Q: The target is a thioredoxin from the bacterial candidate phyla, with this sequence: MAMNLTDQNFDQEVKQFDGVVLVDFFAPWCGPCQMQAPIIDELAKEFSANDKVKIVKIDVDQSKTTASEFQVMSIPTLKIFKNGQVVDETMGLQNKDALVEKINQHLK

The starting minibinder is: SLEETARAFVEKFREELRELVRAGDDDGLRRFVAPHWVGVPEEDPVFQAFLREAKRRVKEEIEADQ

Here is the predicted structure of the unmutated complex.
Amino acid sequence: MAMNLTDQNFDQEVKQFDGVVLVDFFAPWCGPCQMQAPIIDELAKEFSANDKVKIVKIDVDQSKTTASEFQVMSIPTLKIFKNGQVVDETMGLQNKDALVEKINQHLK
Amino acid sequence: SLEETARAFVEKFREELRELVRAGDDDGLRRFVAPHWVGVPEEDPVFQAFLREAKRRVKEEIEADQ
């Protein structure tokens, strides 16, 4: 399952990670976010053996500082970080194959 | 689940949803909820089921307050 982050550990788990991190910005009340969640968990399982990929999620209502910092204005929003920098993002429900392709593109 | 998500949605937007349901404004309710369903068309059966469940829960809250 994807690790749930907060304002307290986002920098350590995402910004300081040597590799690619996909971050799922969500909220419990958000319908499409709940449709996205099982896809994110599948990604976490698929990439579990790759120590250069991390799949995480963060609740924007519980972690308002991080949501504000990255200007998350709608959910679900997926951001891809590489070596601490945002290199890609999408808004709205995304299928698994699209996300796998985006992650692999940034591993190079 | 859809039910848990609808409960959380009603909790988040309780006052707005109660106003619309009391007014019988079904179009207003749909217009309030739909922008929170980014990337899912309004005709999608999951969205429609969510809309029905949210409305049902708000009606129950209104009745419980009487």

A: All structures and effects described here come from calculation, not from experiment.

Q: What happens on changing the binder's valine 40 to phenylalanine?

A: The predicted effect is positive. From its loop, Val40 touches only the target's Pro32, whereas Phe40 also reaches Met35 and Leu93. The larger ring probably helps by covering more of this nonpolar patch. The binder's Lys12 also ends up near the target's Lys64, a like charge, without cancelling the gain. Phe40 enters the working design.

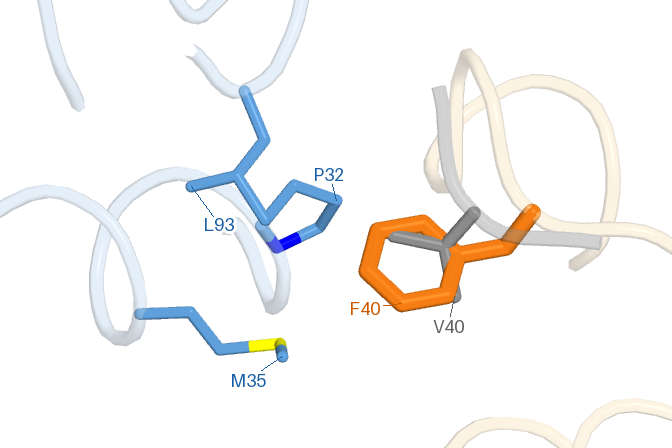
Valine 40 to phenylalanine beside the target's Pro32, Met35 and Leu93, with the old side chain gray, the new one orange and target residues blue. These views use one predicted model apiece and draw its polar contacts as dashes; only those that persist from model to model count as bonds in the text.

Q: And alanine 8 to isoleucine, in the binder's first helix?

A: This variant is predicted to bind worse. Both side chains lie against the target's Pro28 and Trp29, so the contacts alone don't explain it. Isoleucine branches right next to the backbone, which may fit awkwardly in this helix. Ala8 stays.

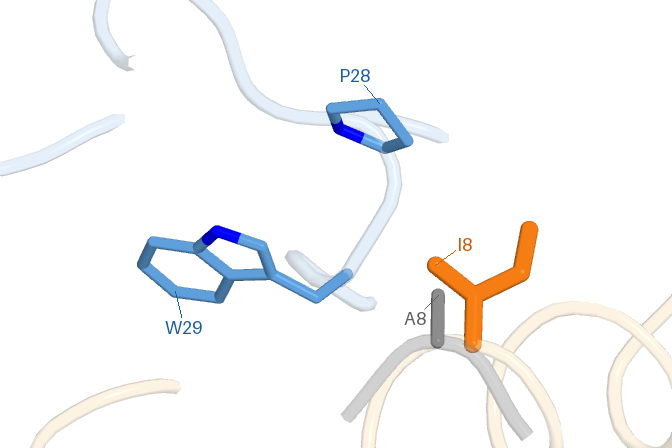
Alanine 8 to isoleucine, with the target's Pro28 and Trp29.

Q: How does phenylalanine 50 to aspartate fare, in the third helix?

A: The calculation strongly disfavors it. Phe50 only grazes the target's Trp29, yet with aspartate no reliable bound arrangement emerges. The ring may matter mainly for supporting the binder's own fold, a job that a small charged group would do poorly.

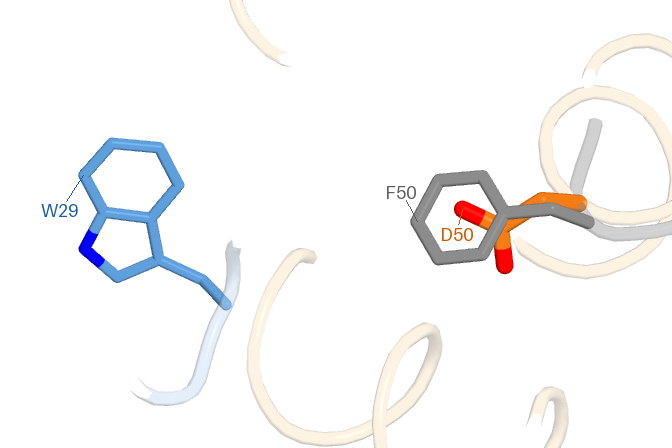
Phenylalanine 50 to aspartate, with the target's Trp29.

Q: What about the binder's tryptophan 37 to phenylalanine?

A: The predicted effect is strongly negative. Trp37 sits in a loop and rests on the target's Gly31 and Pro32, while the variant cannot be placed on the target with confidence. Glycine has no side chain and leaves backbone exposed for a broad ring to cover, so the smaller phenyl ring may simply be insufficient. Trp37 is retained.

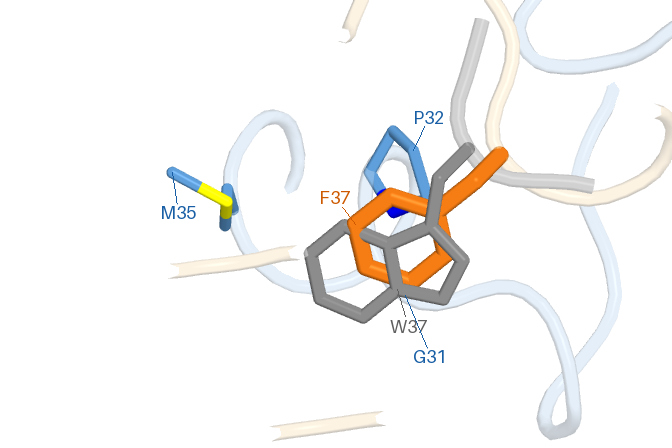
Tryptophan 37 to phenylalanine, with the target's Gly31, Pro32 and Met35.

Q: What does lysine 12 to glutamate do in the first helix?

A: Predicted binding is much worse. Lys12 lies along the target's Trp29 and forms a salt bridge with its Asp61. Glu12 keeps the Trp29 contact but puts a negative charge beside Asp61, and the binder's Ala8 loses touch with the target's Pro28. Turning attraction into repulsion probably outweighs any relief from no longer having a positive charge near the target's Lys64. Lys12 remains.

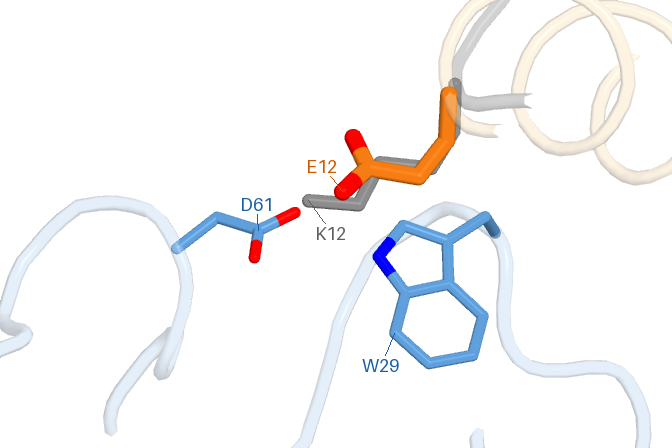
Lysine 12 to glutamate, with the target's Trp29 and Asp61.

Q: How does phenylalanine 50 to methionine compare with the working design?

A: It is heavily disfavored by the calculation. As with aspartate, a light touch on the target's Trp29 gives way to an uncertain complex. Methionine is nonpolar and uncharged, so charge cannot account for both results. The bulk and rigidity of the ring may be what the binder needs here, and Phe50 stays.

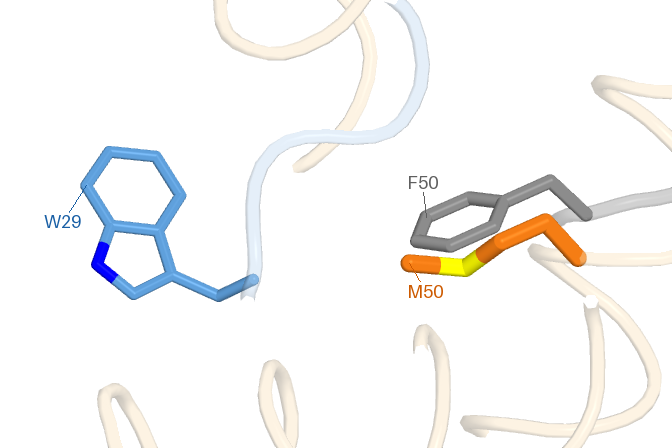
Phenylalanine 50 to methionine, with the target's Trp29.

Q: What comes of alanine 8 to leucine?

A: This variant is predicted to bind better. Leu8 meets the target's Pro28 and Trp29, just as alanine and isoleucine do, so the difference presumably lies in shape. Leucine branches farther from the backbone than isoleucine and suits helices better, which may let it add nonpolar surface without strain. The working design now carries Leu8 and Phe40.

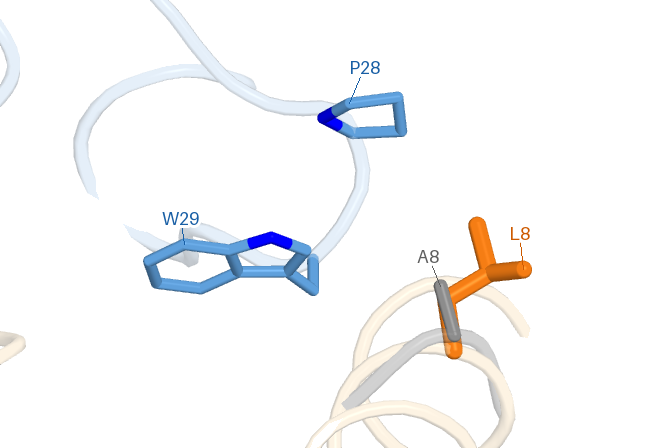
Alanine 8 to leucine, with the target's Pro28 and Trp29.

Q: And histidine 36 to tryptophan, in the second helix?

A: The predicted effect is about neutral. His36 touches the target's Trp29, and Trp36 extends to Ile75 as well, while the binder's Trp37 picks up the target's Met35. These added contacts bring no clear advantage, so the replacement is not adopted here.

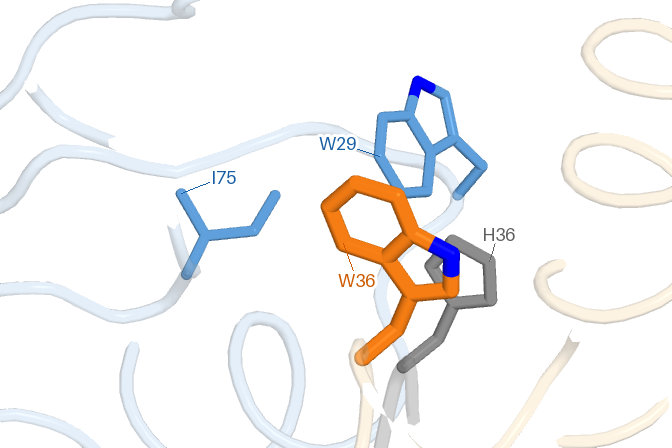
Histidine 36 to tryptophan, with the target's Trp29 and Ile75.

Q: What about histidine 36 to tyrosine?

A: The calculation neither favors nor disfavors it. Tyr36 rests on the target's Trp29 as histidine does, and the binder's Trp37 and Val46 both gain contact with the target's Met35. The position seems to tolerate different aromatic rings, and the working design keeps His36.

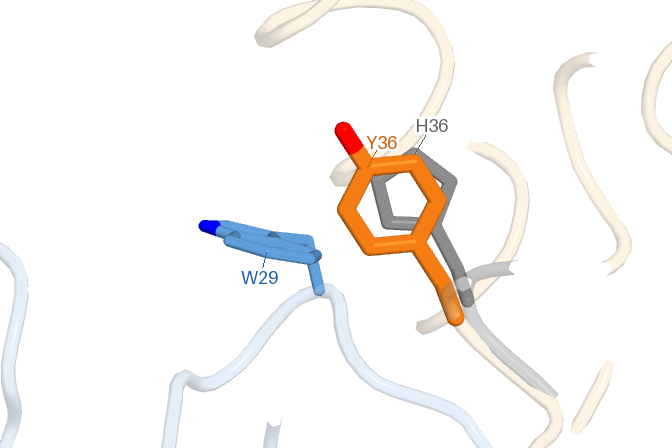
Histidine 36 to tyrosine, with the target's Trp29.

Q: How does aspartate 27 to glutamate fare, in the same helix?

A: Predicted binding is essentially unchanged. Neither side chain has a lasting contact with the target, and the charge is the same, so the extra length probably has little to act on. Asp27 stays.

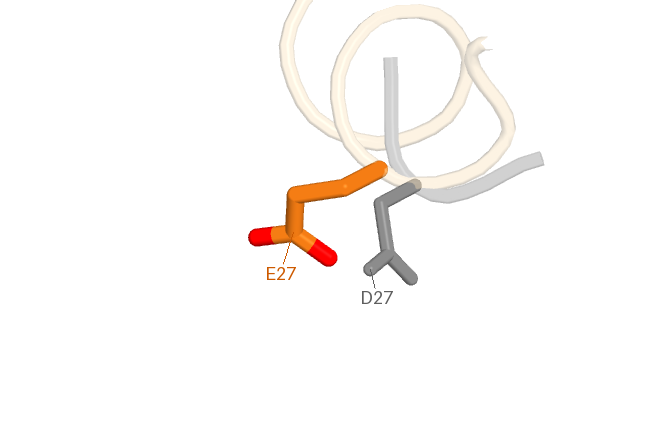
Aspartate 27 to glutamate, with no target residue near enough to be drawn.

Q: What is the effect of phenylalanine 40 to histidine?

A: The variant is predicted to bind far worse. Phe40 spans the target's Pro32, Met35 and Leu93, but with histidine there is no dependable binding arrangement. A smaller, polar ring is probably a poor match for three nonpolar partners. Phe40 is kept.

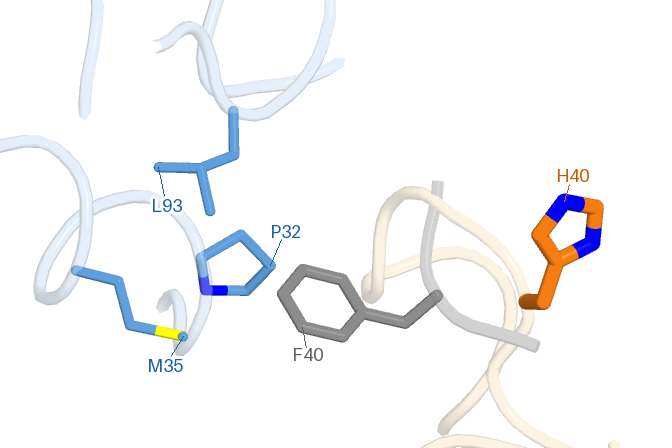
Phenylalanine 40 to histidine, with the variant laid onto the earlier design's pose beside the target's Pro32, Met35 and Leu93.

Q: What happens with proline 35 to arginine, histidine 36 to tryptophan and glutamate 60 to alanine together?

A: The combination is favored by the calculation. In the second helix, Pro35 has no steady target contact, whereas Arg35 brushes the target's Met73 and Ser74. Trp36 again adds the target's Ile75 to its contact with Trp29, and the binder's Trp37 and Val46 gain the target's Met35. Position 60, in the third helix, has no steady target contact before or after.

Removing a proline may steady the helix, but this variant cannot apportion the credit, and Trp36 on its own was about neutral. All three replacements join the working design.

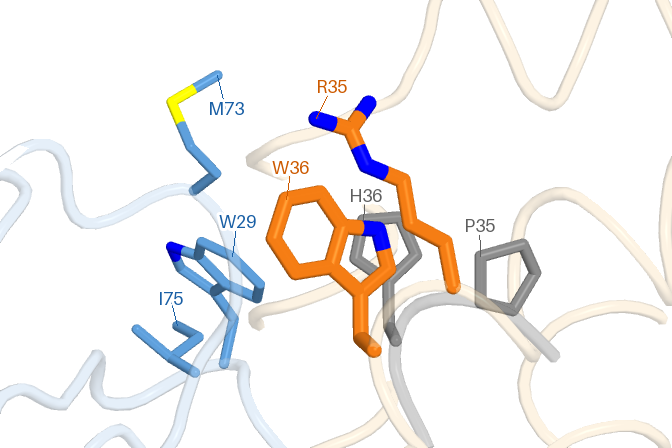
Histidine 36 to tryptophan and proline 35 to arginine, with the target's Trp29, Met73 and Ile75.

Q: And phenylalanine 9 to aspartate, in the first helix?

A: Its predicted effect is severely negative. Phe9 presses against the target's Trp29, and with aspartate the binder's placement becomes uncertain. A likely reason is that a small charged group, which prefers water, cannot stand in for a ring against the tryptophan. Phe9 remains.

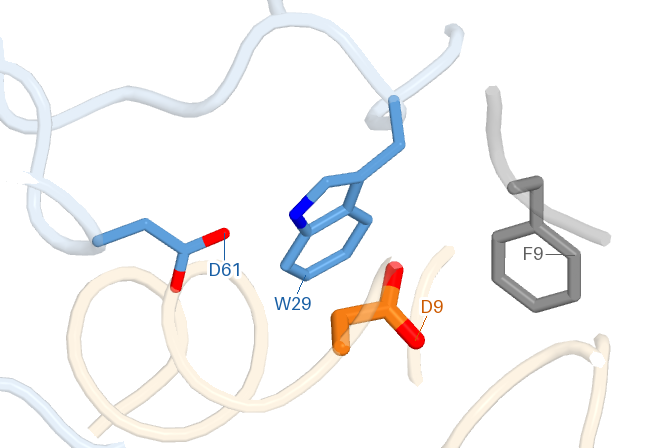
Phenylalanine 9 to aspartate, with the variant laid onto the earlier design's pose beside the target's Trp29 and Asp61.

Q: What about leucine 8 to glutamate, arginine 35 to glutamate and phenylalanine 40 to tyrosine in one variant?

A: Together they are predicted to bind much worse. Glu8 still touches the target's Pro28 and Trp29, but brings a charge to a largely nonpolar spot. Glu35 loses arginine's faint contact with the target's Met73 and Ser74. Tyr40 keeps the target's Pro32 and Met35 but not Leu93. Any of these could contribute to the drop, and none is carried forward.

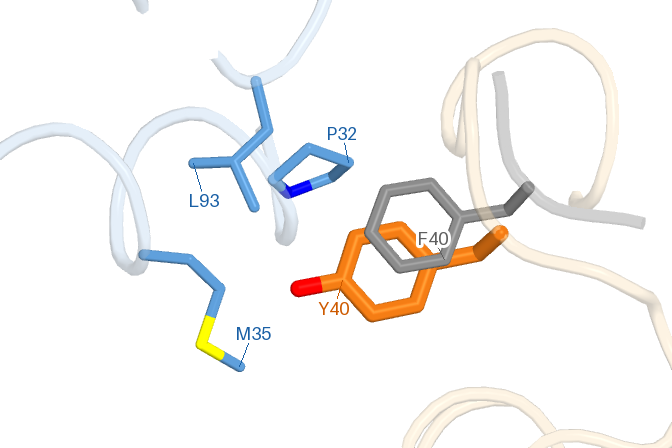
Phenylalanine 40 to tyrosine, with the target's Pro32, Met35 and Leu93.

Q: How does phenylalanine 40 to leucine fare?

A: The calculation disfavors it by a wide margin. Leu40 touches only the target's Met35, giving up Pro32 and Leu93, and the binder's Trp37 and Val46 lose their contacts with that methionine. Taken with valine and histidine, this suggests that the position needs both a nonpolar surface and the reach of a phenyl ring. Phe40 stays.

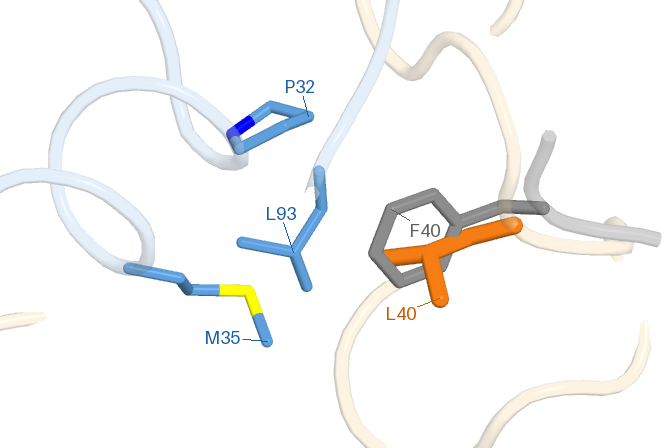
Phenylalanine 40 to leucine, with the target's Pro32, Met35 and Leu93.

Q: What does tryptophan 36 to histidine do?

A: The predicted effect is negative. His36 keeps the target's Trp29 but no longer reaches Ile75. Tryptophan therefore helps alongside Arg35 and Ala60, although it made little difference without them. Its value seems to depend on the surrounding sequence, for reasons the contacts don't reveal. The working design keeps Trp36.

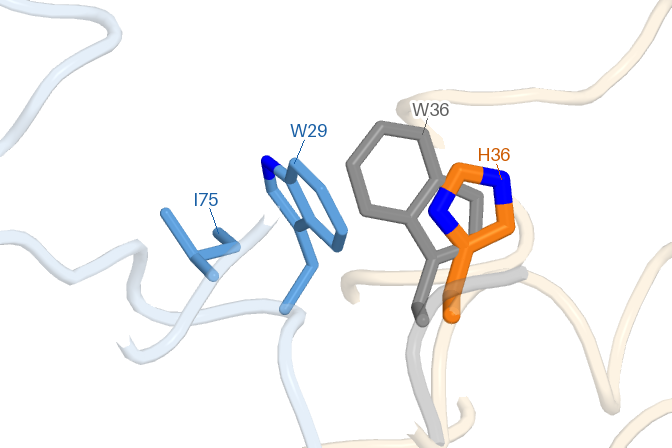
Tryptophan 36 to histidine, with the target's Trp29 and Ile75.

Q: And tryptophan 37 to serine?

A: Predicted binding is far worse. Trp37 covers the target's Gly31, Pro32 and Met35, and with serine no trustworthy complex emerges. Since phenylalanine has a similar effect, the full double ring is probably what matters. Trp37 stays.

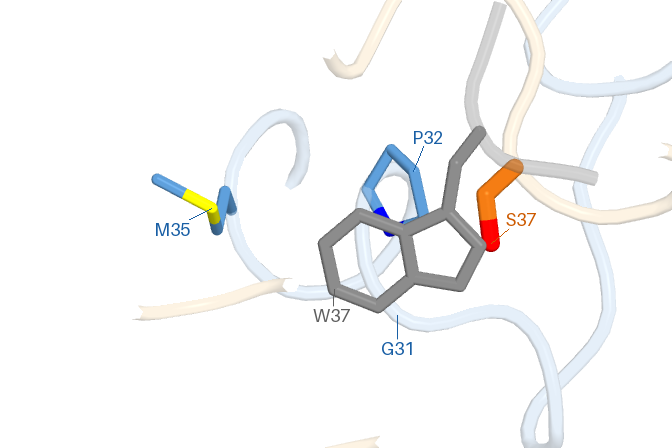
Tryptophan 37 to serine, with the target's Gly31, Pro32 and Met35.

Q: Which design is best overall?

A: It is the working design with Leu8, Arg35, Trp36, Phe40 and Ala60. It is predicted to bind far better than the start, with a confidently modelled interface. Its sequence is: SLEETARLFVEKFREELRELVRAGDDDGLRRFVARWWVGFPEEDPVFQAFLREAKRRVKAEIEADQ

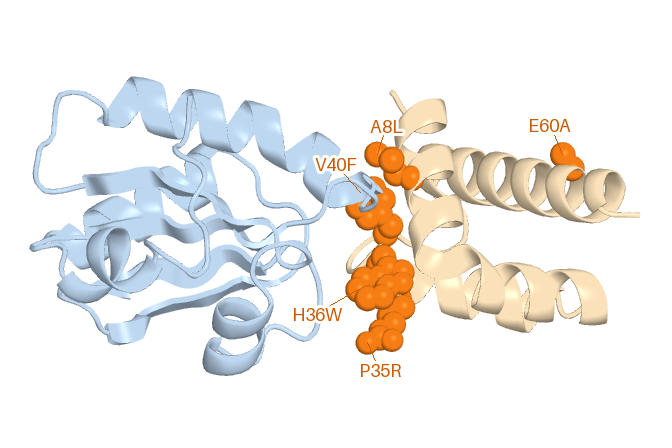
The whole final complex, with the target pale blue, the binder pale orange and the side chains that differ from the start as orange spheres.

Q: What does this target want from a binder?

A: The predictions favor nonpolar cover for two neighboring patches. The target's Trp29 is surrounded by the binder's Thr5, Leu8, Phe9, Lys12, Phe13 and Trp36. Here they favor leucine over alanine or isoleucine at 8, the ring at 9, and lysine at 12 to pair with the target's Asp61. Tryptophan at 36, reaching the target's Ile75, is favored when Arg35 and Ala60 are present.

The second patch, the target's Gly31, Pro32, Met35 and Leu93, is covered by the binder's Trp37, Phe40 and Val46. The calculation prefers tryptophan at 37 and phenylalanine at 40, and also phenylalanine at 50 despite its scant target contact. It disfavors acidic side chains at 9 and 12, and smaller or more polar substitutes for the rings at 37, 40 and 50.